# Fitting a minibinder to the loops of an RlpA-like barrel

A surface rich in glycine and alanine poses a chemical problem: it exposes much backbone and offers few side chains to grip. The site considered here, on an RlpA-like double-psi beta-barrel domain-containing protein from Agaricomycetes, combined such a loop with scattered hydrophobic side chains and an aspartate. A binder had to cover nonpolar surface without leaving buried polar groups unpaired.

Target sequence: MRFSVLSTTLTLALTQMAAFAAPSGGNNAPTLAPEDSNTNGTTHTLERRFDNARMTWFNPGLGACGAFNSGADSIVALNGAQWDAGTHCFQTVTLSVNGIPATAVITDLCPSCPFGGLDLSPGLFSRFASLDVGVLAGSWNFA

Starting minibinder, 72 residues: MSRKEIVEEIKKRAEENKDYFLYKFAIFLLSDRAEEEEDLRKARELLREYREKEGLEDNEDYKIILELLESQ

The two are predicted to dock like this:
Amino acid sequence: MRFSVLSTTLTLALTQMAAFAAPSGGNNAPTLAPEDSNTNGTTHTLERRFDNARMTWFNPGLGACGAFNSGADSIVALNGAQWDAGTHCFQTVTLSVNGIPATAVITDLCPSCPFGGLDLSPGLFSRFASLDVGVLAGSWNFA
Amino acid sequence: MSRKEIVEEIKKRAEENKDYFLYKFAIFLLSDRAEEEEDLRKARELLREYREKEGLEDNEDYKIILELLESQ
């Protein structure tokens, strides 16, 4: 019985300021899709998935998490609204674009990305489409 | 003011000014990665090149961060 998602929603409400800090306010802001939440204390599976997320690409170097990365690394820059003072640095994310799954590590900040948006390394982006496409829509979650 | 306090002040100012390039170098200096010689060399080179390219030699915060990178 894993159908209590209210606890996750309350936690998200406490962090609402991050969502309101999204600089672009894009019309394609991802929908929060809280999945099952088990408040009975047995198996508690909460999945915060960001759907219809804007995904662009960039050339990595020194990231806001303090690490150097190359374009071949599987990494993302996290939007400003979710940056939360770098608390997600080096956290893994799971992405899906057109049914193609991938994982990546948060290593940088994307100040121009809308809430839920990610900026992908070229190595990661190219798993989904040619770099010439420039912008994808996909879904992701923190792992 | 300690080295760490100087870098924290520059980090705060860079963030307030939306200077995210400088912000990253402040975070680098506050991290354990600033003890890694290869990363430190890359950081020095990158900041020197950016300062010259963007005409930031007279910017005090860029000057201080570069001096701290070079004295690490």
């Amino acid at each position: 019985m894993r159908f209590s998602v209210l606890s996750t929603t309350l936690t998200l409400a406490l962090t609402q300021m991050a969502a309101f800090a999204a600089p672009s306010g894009g019309n394609n802001a991802p929908t929060l899709a809280p999945e099952d939440s088990n408040t009975n204390g047995t198996t508690h599976t909460l999945e915060r998935r960001f759907d219809n997320a804007r995904m662009t690409w960039f050339n990595p170097g020194l990231g806001a998490c303090g690490a150097f990365n190359s374009g071949a690394d599987s990494i993302v820059a996290l939007n400003g609204a979710q940056w939360d003072a770098g608390t997600h640095c080096f956290q893994t994310v799971t992405l899906s674009v057109n049914g193609i799954p991938a994982t990546a590590v948060i290593t940088d900040l994307c100040p121009s990305c809308p809430f839920g948006g990610l900026d992908l390394s070229p190595g990661l982006f190219s798993r989904f489409a040619s770099l010439d496409v420039g912008v994808l829509a996909g879904s992701w979650n923190f792992a | 003011m300690s080295r760490k306090e100087i870098v924290e002040e520059i980090k705060k100012r860079a963030e307030e000014n939306k200077d995210y390039f400088l912000y990253k170098f402040a975070i680098f200096l506050l991290s354990d990665r600033a003890e890694e010689e290869e990363d430190l060399r890359k950081a020095r080179e990158l900041l020197r090149e950016y300062r010259e390219k963007e005409g930031l030699e007279d910017n005090e915060d860029y000057k201080i961060i570069l001096e701290l990178l070079e004295s690490q």

All structures and binding effects described here were computed, and none was measured experimentally.

In the starting model, binder helix 2 lay along the target loop from L62 to F68 and also reached target W83, D108, L109 and P111. Binder helix 3 met target F68, while R33, in the binder's connecting loop, touched target A67 and F90. Each mutant was made from the best binder so far, called the working design, and compared with it. All substitutions were in the binder.

## 1. I6K and E36N

Neither I6 in helix 1 nor E36 in a binder loop had a steady contact with the target. When I6K and E36N were introduced, predicted binding improved, and this mutant became the working design. The new residues made no steady contact either, so the interface did not explain the gain.

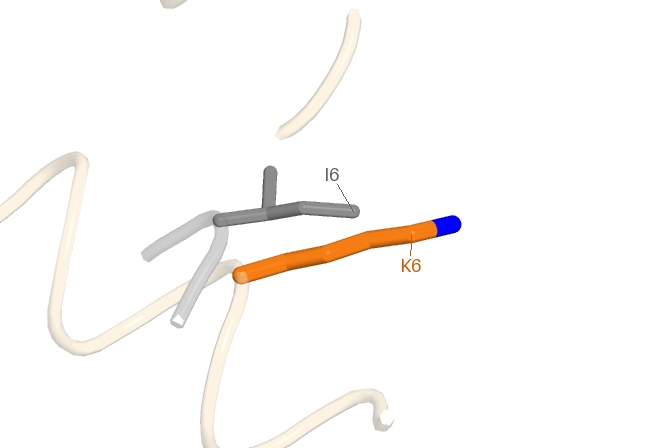
I6K, with the old side chain gray and the new one orange; target residues, blue in close-ups, are too distant to appear. Each close-up shows one of several predicted models, with close polar atoms joined by dashes; the text follows the consensus of the predictions, so the two can differ.

## 2. Y20N and I27V

In helix 2, Y20 rested against target L109 and P111, while I27 grazed target A64, C65 and G66. The prediction for Y20N with I27V was greatly reduced binding. The mutant could not be placed reliably on the target. A small polar asparagine may have covered the leucine and proline poorly, although the two substitutions were not separated.

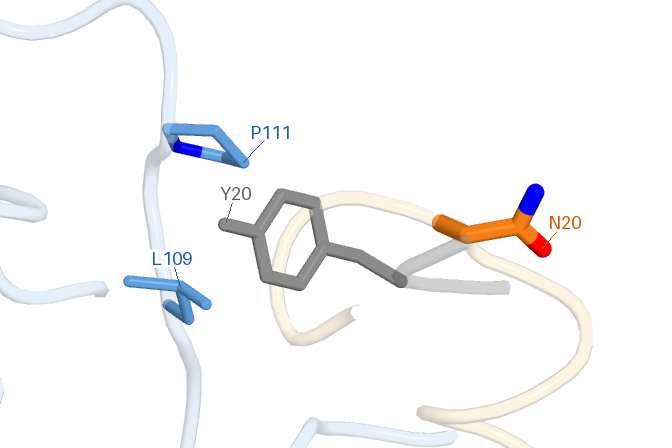
Y20N laid onto the earlier design's pose, beside target L109 and P111.

## 3. D39I

D39, in helix 3, lay against target F68. Once D39I was introduced, the modelled interaction weakened sharply. Isoleucine only brushed target G66, and binder Y23 lost its contact with target A64. A hydrophobic residue might seem a natural neighbour for phenylalanine, but this branched side chain apparently fitted the space less well.

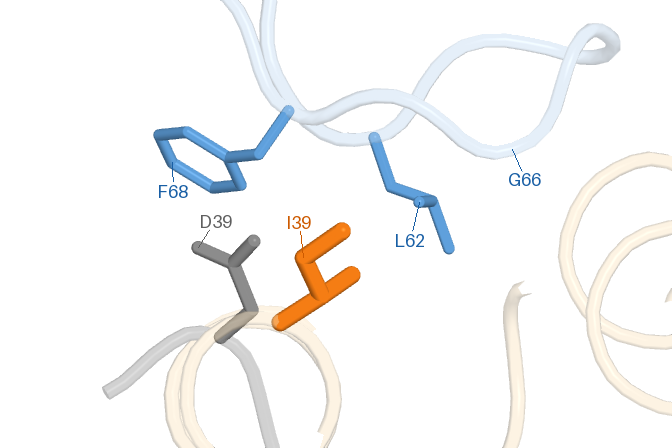
D39I with target L62, G66 and F68.

## 4. Y23V and D39K

Y23 in helix 2 touched target A64, and D39 touched target F68. The mutant carrying Y23V and D39K was predicted to bind far less strongly than the working design.

Valine had no steady partner, whereas lysine still met target F68. Binder F28 gained target G66 and binder L46 gained target F68, but the salt bridge from binder K24 to target D108 disappeared. The added packing probably could not repay what was lost.

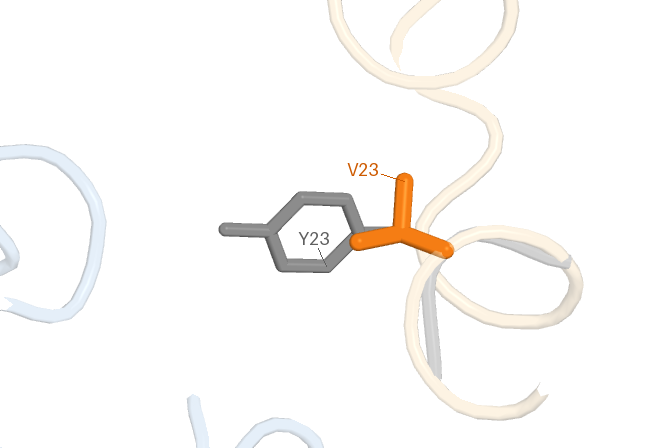
Y23V, with the old binder laid onto the new pose and no target residue near enough to draw.

## 5. Y20R

The ring of Y20 covered target L109 and P111. When Y20R was introduced alone, computed binding was much weakened. Arginine kept the proline contact but missed the leucine, and binder Y23 left target A64, although binder F28 gained target G66. A flexible, charged side chain appeared to be a poor cover for this nonpolar patch.

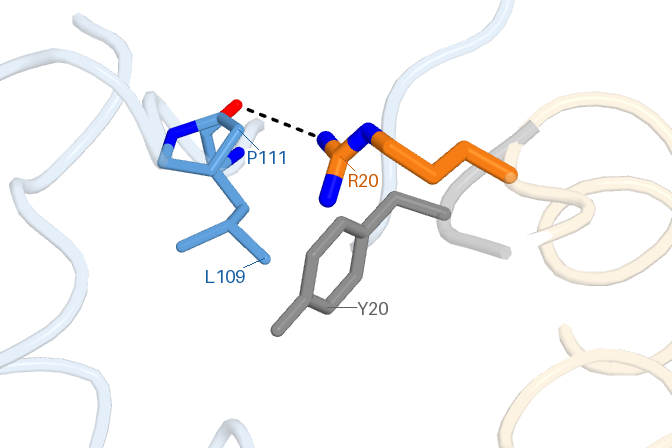
Y20R with target L109 and P111.

## 6. F25L

F25, in helix 2, leaned on target L62. For F25L, the prediction was enhanced binding, and the substitution was carried forward. Leucine preserved the contact, and binder L46 in helix 3 now reached target L62 as well. Removing the bulky ring may have let both helices close around that target side chain.

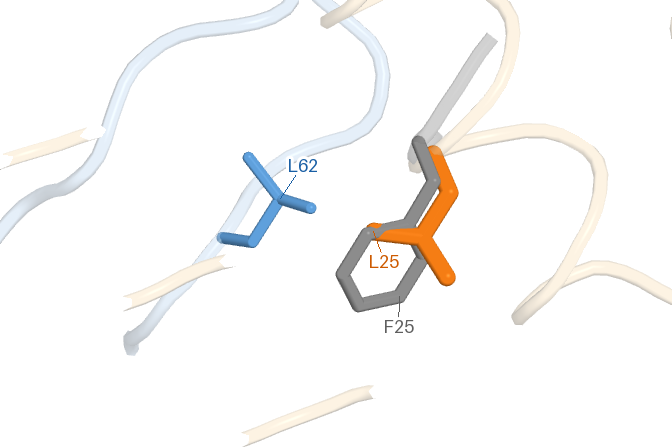
F25L beside target L62.

## 7. L25F and F28I

L25 touched target L62, while F28, a turn further along helix 2, spanned target L62, G66 and F68. Once the reversion L25F was combined with F28I, the predicted interaction weakened greatly.

The binder adopted a different pose, with F25 on target L62 and I28 on target L62, A64 and G66. Position 28 no longer reached target F68, a plausible cost in addition to undoing the preceding gain.

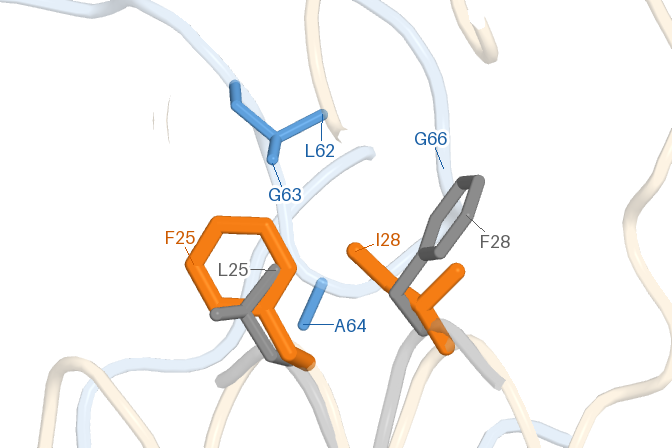
F28I and L25F near target L62, G63, A64 and G66, with the old binder laid onto the new pose.

## 8. Y23W

In the working design, Y23 now sat against target A64, W83 and L109 and made a hydrogen bond to that tryptophan. The Y23W mutant was computed to bind far less strongly. The new ring kept target A64 and L109 but lost target W83, and binder I27 parted from target C65. Aromatic character alone seemed insufficient: tyrosine's size and hydroxyl group probably both suited this position.

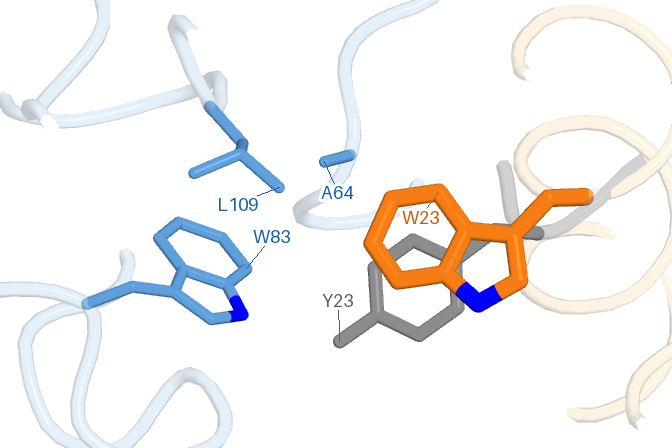
Y23W among target A64, W83 and L109.

## 9. E15R and L46E

E15 in helix 1 just reached target W83, and L46 contacted target L62. When E15R and L46E were introduced, predicted binding fell steeply. Arginine had no steady contact, glutamate met target F68 instead of L62, and binder Y23 lost target A64. Placing a carboxylate among hydrophobic groups was a likely penalty, though E15R may have contributed.

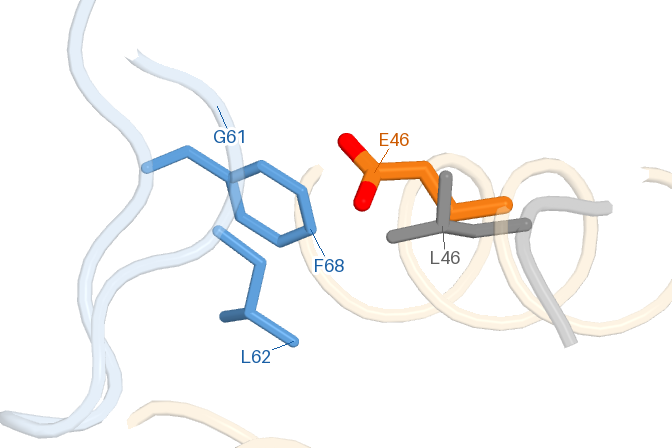
L46E with target G61, L62 and F68.

## 10. Y20E and L25A

Y20 covered target L109 and P111, and L25 met target L62. The forecast for Y20E with L25A was a large reduction in binding, and no dependable bound arrangement emerged. One substitution put charge beside a nonpolar patch and the other shortened a hydrophobic side chain, so either could have been responsible.

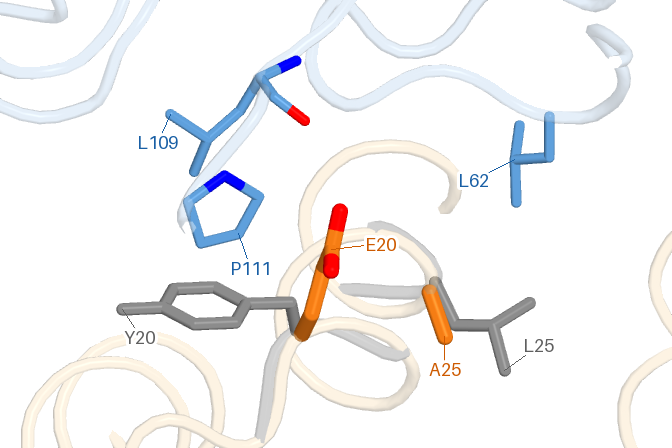
Y20E and L25A laid onto the earlier design's pose, with target L62, L109 and P111.

## 11. K24Y and D39F

K24, in helix 2, ran along target L62, G63 and A64 and formed a salt bridge with target D108; D39 adjoined target F68. Once K24Y and D39F were introduced, the computed interaction weakened severely, leaving the binder's placement uncertain. Tyrosine could not supply the charge pair, and either new ring might have crowded the interface.

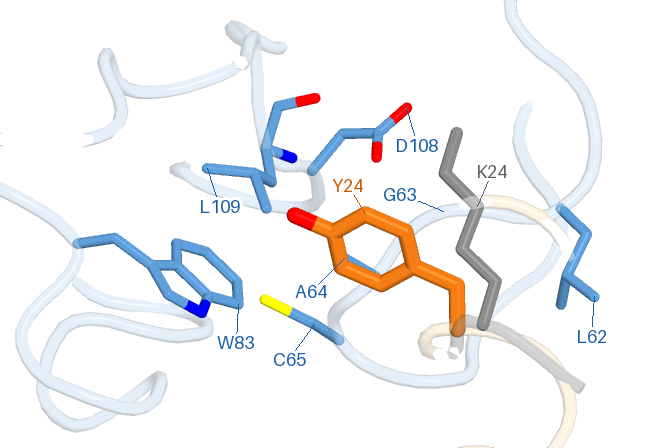
K24Y laid onto the earlier design's pose, with target residues including L62, G63, A64 and D108.

## 12. Y20F and R33K

Y20 lay on target L109 and P111, and the loop residue R33 touched target A67. The mutant with Y20F and R33K was expected to bind less strongly than the working design.

Both new residues kept the old contacts, with phenylalanine adding target A64 and lysine adding target F90. However, binder Y23 lost its packing against target A64 and W83. These conservative substitutions may therefore have acted by disturbing a neighbour.

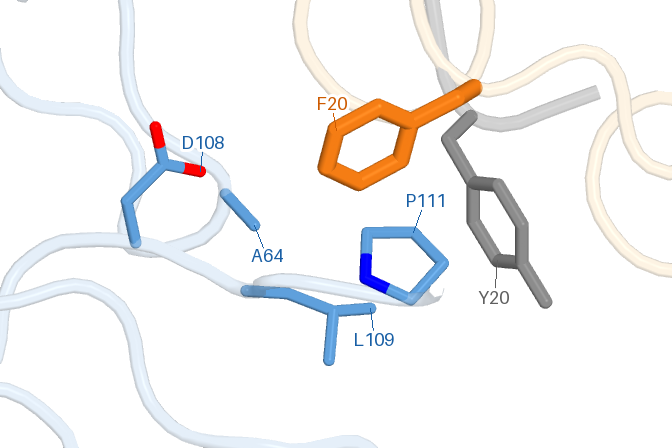
Y20F with target A64, D108, L109 and P111.

## 13. Y23E and F28E

Y23 contacted target A64, W83 and L109, hydrogen bond included, while F28 covered target L62, G66 and F68. When Y23E and F28E were introduced, modelled binding was drastically weakened, and no trustworthy complex was obtained. Exchanging both rings for carboxylates presumably removed packing while adding groups that are costly to take out of water.

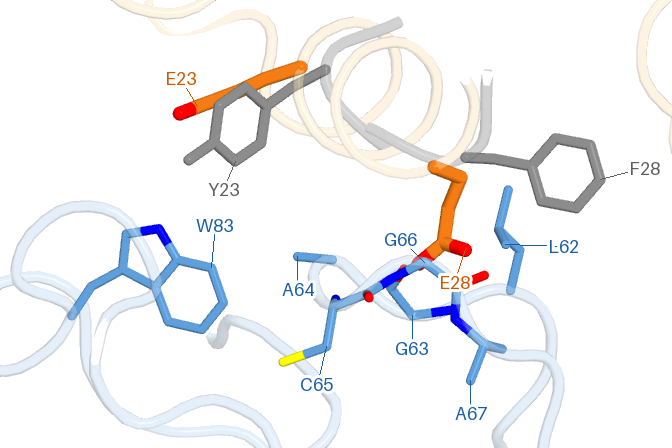
F28E and Y23E laid onto the earlier design's pose, with target L62 through A67 and W83.

## 14. A43L

The methyl group of A43, in helix 3, touched target F68. For A43L, the prediction was much poorer binding, without a well-defined position for the binder. The likeliest reason was steric: alanine allowed the helix to approach the target ring closely, and leucine needed more room.

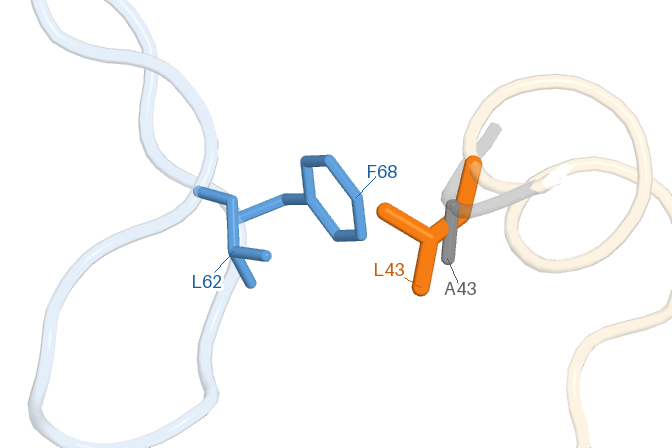
A43L laid onto the earlier design's pose, beside target L62 and F68.

## 15. F28I

F28, which bridged target L62, G66 and F68, was now replaced with binder L25 left intact. Once F28I was introduced alone, the predicted interaction weakened greatly.

The pose shifted, and isoleucine had no steady target contact. Binder Y20 gained target G80 and W83, and binder F21 gained target P111. Meanwhile, binder Y23 lost target A64 and its hydrogen bond to target W83, and binder K24 lost target L62. The broad phenyl ring had probably helped to hold helix 2 in register.

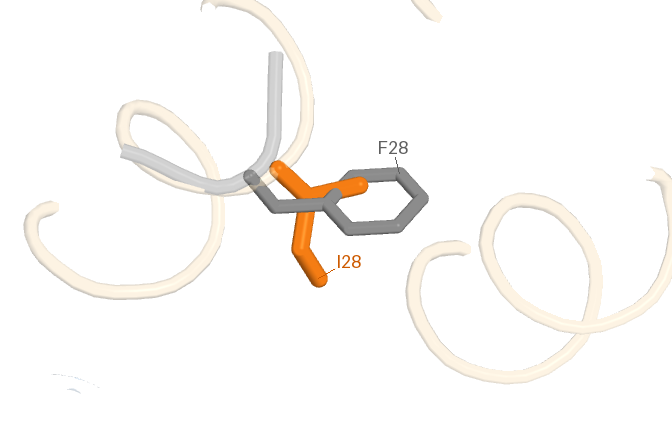
F28I, with the old binder laid onto the new pose and no target residue close enough to show.

## 16. I27A and D32G

I27 sat against target A64 and C65, whereas D32, in the loop after helix 2, had no steady partner. The mutant with I27A and D32G was predicted to bind more strongly and became the working design.

Alanine only skimmed target A64, C65 and G66, but binder L46 gained target F68. A smaller side chain may have let the binder settle against the target loop, or glycine may have eased the turn between helices. Neither effect was isolated.

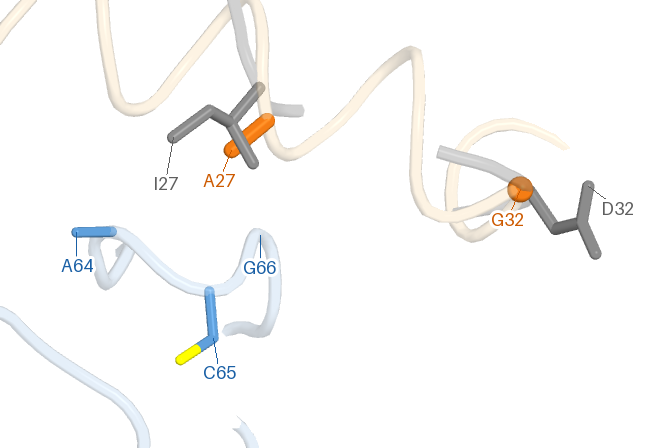
I27A and D32G with target A64, C65 and G66.

## 17. F28E and L46I

F28 and L46 both contacted target L62 and F68, and F28 also met target G66. When F28E and L46I were introduced, computed binding was greatly weakened, and the binder could not be positioned with confidence. Loss of the ring was a likely cause, consistent with F28I, but the altered branching at position 46 could also have mattered.

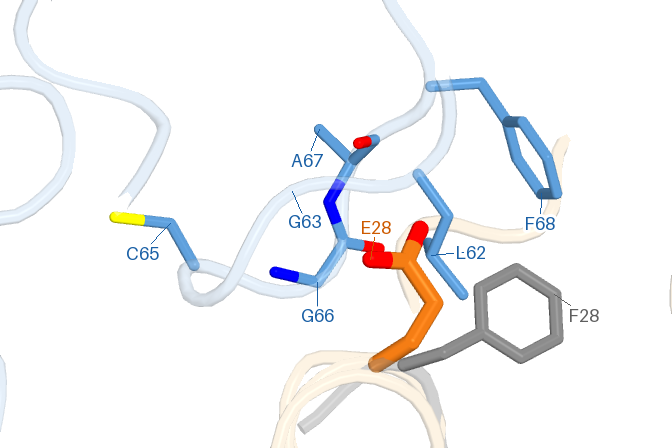
F28E laid onto the earlier design's pose, with target residues including L62, G66 and F68.

## 18. K24Q and S31N

K24 paired with target D108 while lying along target L62 to A64, and S31 in helix 2 lightly touched target C65 and G66. The prediction for K24Q with S31N was reduced binding.

Glutamine kept the packing and made a hydrogen bond to the backbone of target L62, while asparagine made one to the backbone of target C65. The salt bridge was gone, however, and these neutral interactions apparently did not compensate.

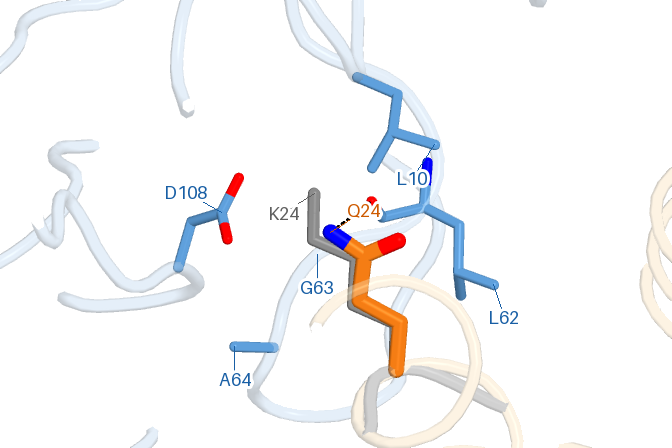
K24Q near target L62, G63, A64 and D108, with the old binder laid onto the new pose.

## 19. Y20L and K24R

Y20 still covered target L109 and P111, and K24 still reached past target L62 to A64 to pair with target D108. Once Y20L and K24R were introduced, the predicted interaction persisted at about the same strength, and the working design was retained.

The pose shifted, but leucine kept the tyrosine's partners. Arginine preserved the packing and salt bridge and added a hydrogen bond to the backbone of target L62. The pair was probably tolerated because each substitution retained the relevant chemistry, although opposing effects could have cancelled.

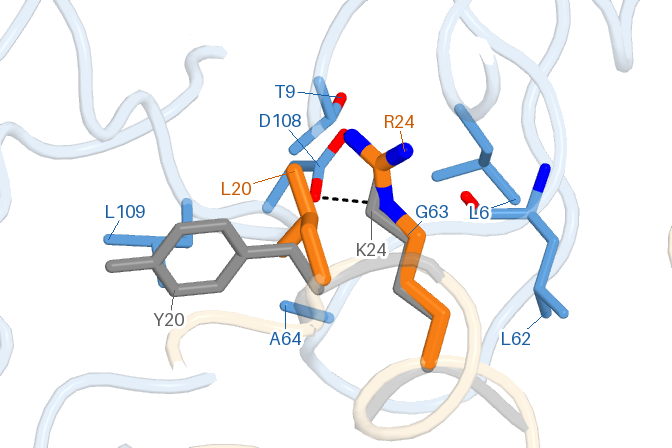
K24R and Y20L near target L62, G63, A64, D108 and L109, with the old binder laid onto the new pose.

## The final design

The best design was mutant 16, which carried I6K, F25L, I27A, D32G and E36N. It was predicted to bind far better than the starting design, and its interface was modelled with confidence.

Final sequence: MSRKEKVEEIKKRAEENKDYFLYKLAAFLLSGRAENEEDLRKARELLREYREKEGLEDNEDYKIILELLESQ

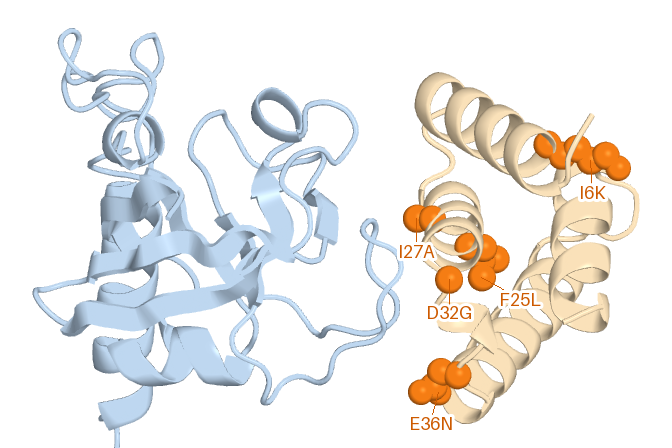
The final complex, with the target pale blue, the binder pale orange and side chains that differ from the start as orange spheres.

## What this target wanted from a binder

The predictions favored an interface centred on helix 2. Binder position 28 was best served by phenylalanine across target L62, G66 and F68, and position 23 by tyrosine, touching target A64 and hydrogen bonding to target W83. Position 24 called for a long, positive side chain to pair with target D108, and position 20 for a largely nonpolar one over target L109 and P111. Lysine and tyrosine filled those roles, with arginine and leucine tolerated as a pair.

Around that core, the predictions favored modest size: leucine at binder position 25, and alanine at 27 together with glycine at 32. Binder R33 touched target A67. On helix 3, D39, K42, A43 and L46 gathered around target F68, with L46 also reaching target L62.

The changes to avoid, on these predictions, were charge at binder position 20, tryptophan at 23, loss of the ring at 28, isoleucine at 39 and added bulk at 43. Paired substitutions also argued, less directly, against removing the positive charge at 24 or placing carboxylates at 23, 28 or 46. New contacts did not rescue mutants that disturbed the existing interactions of binder Y23, K24 or F28.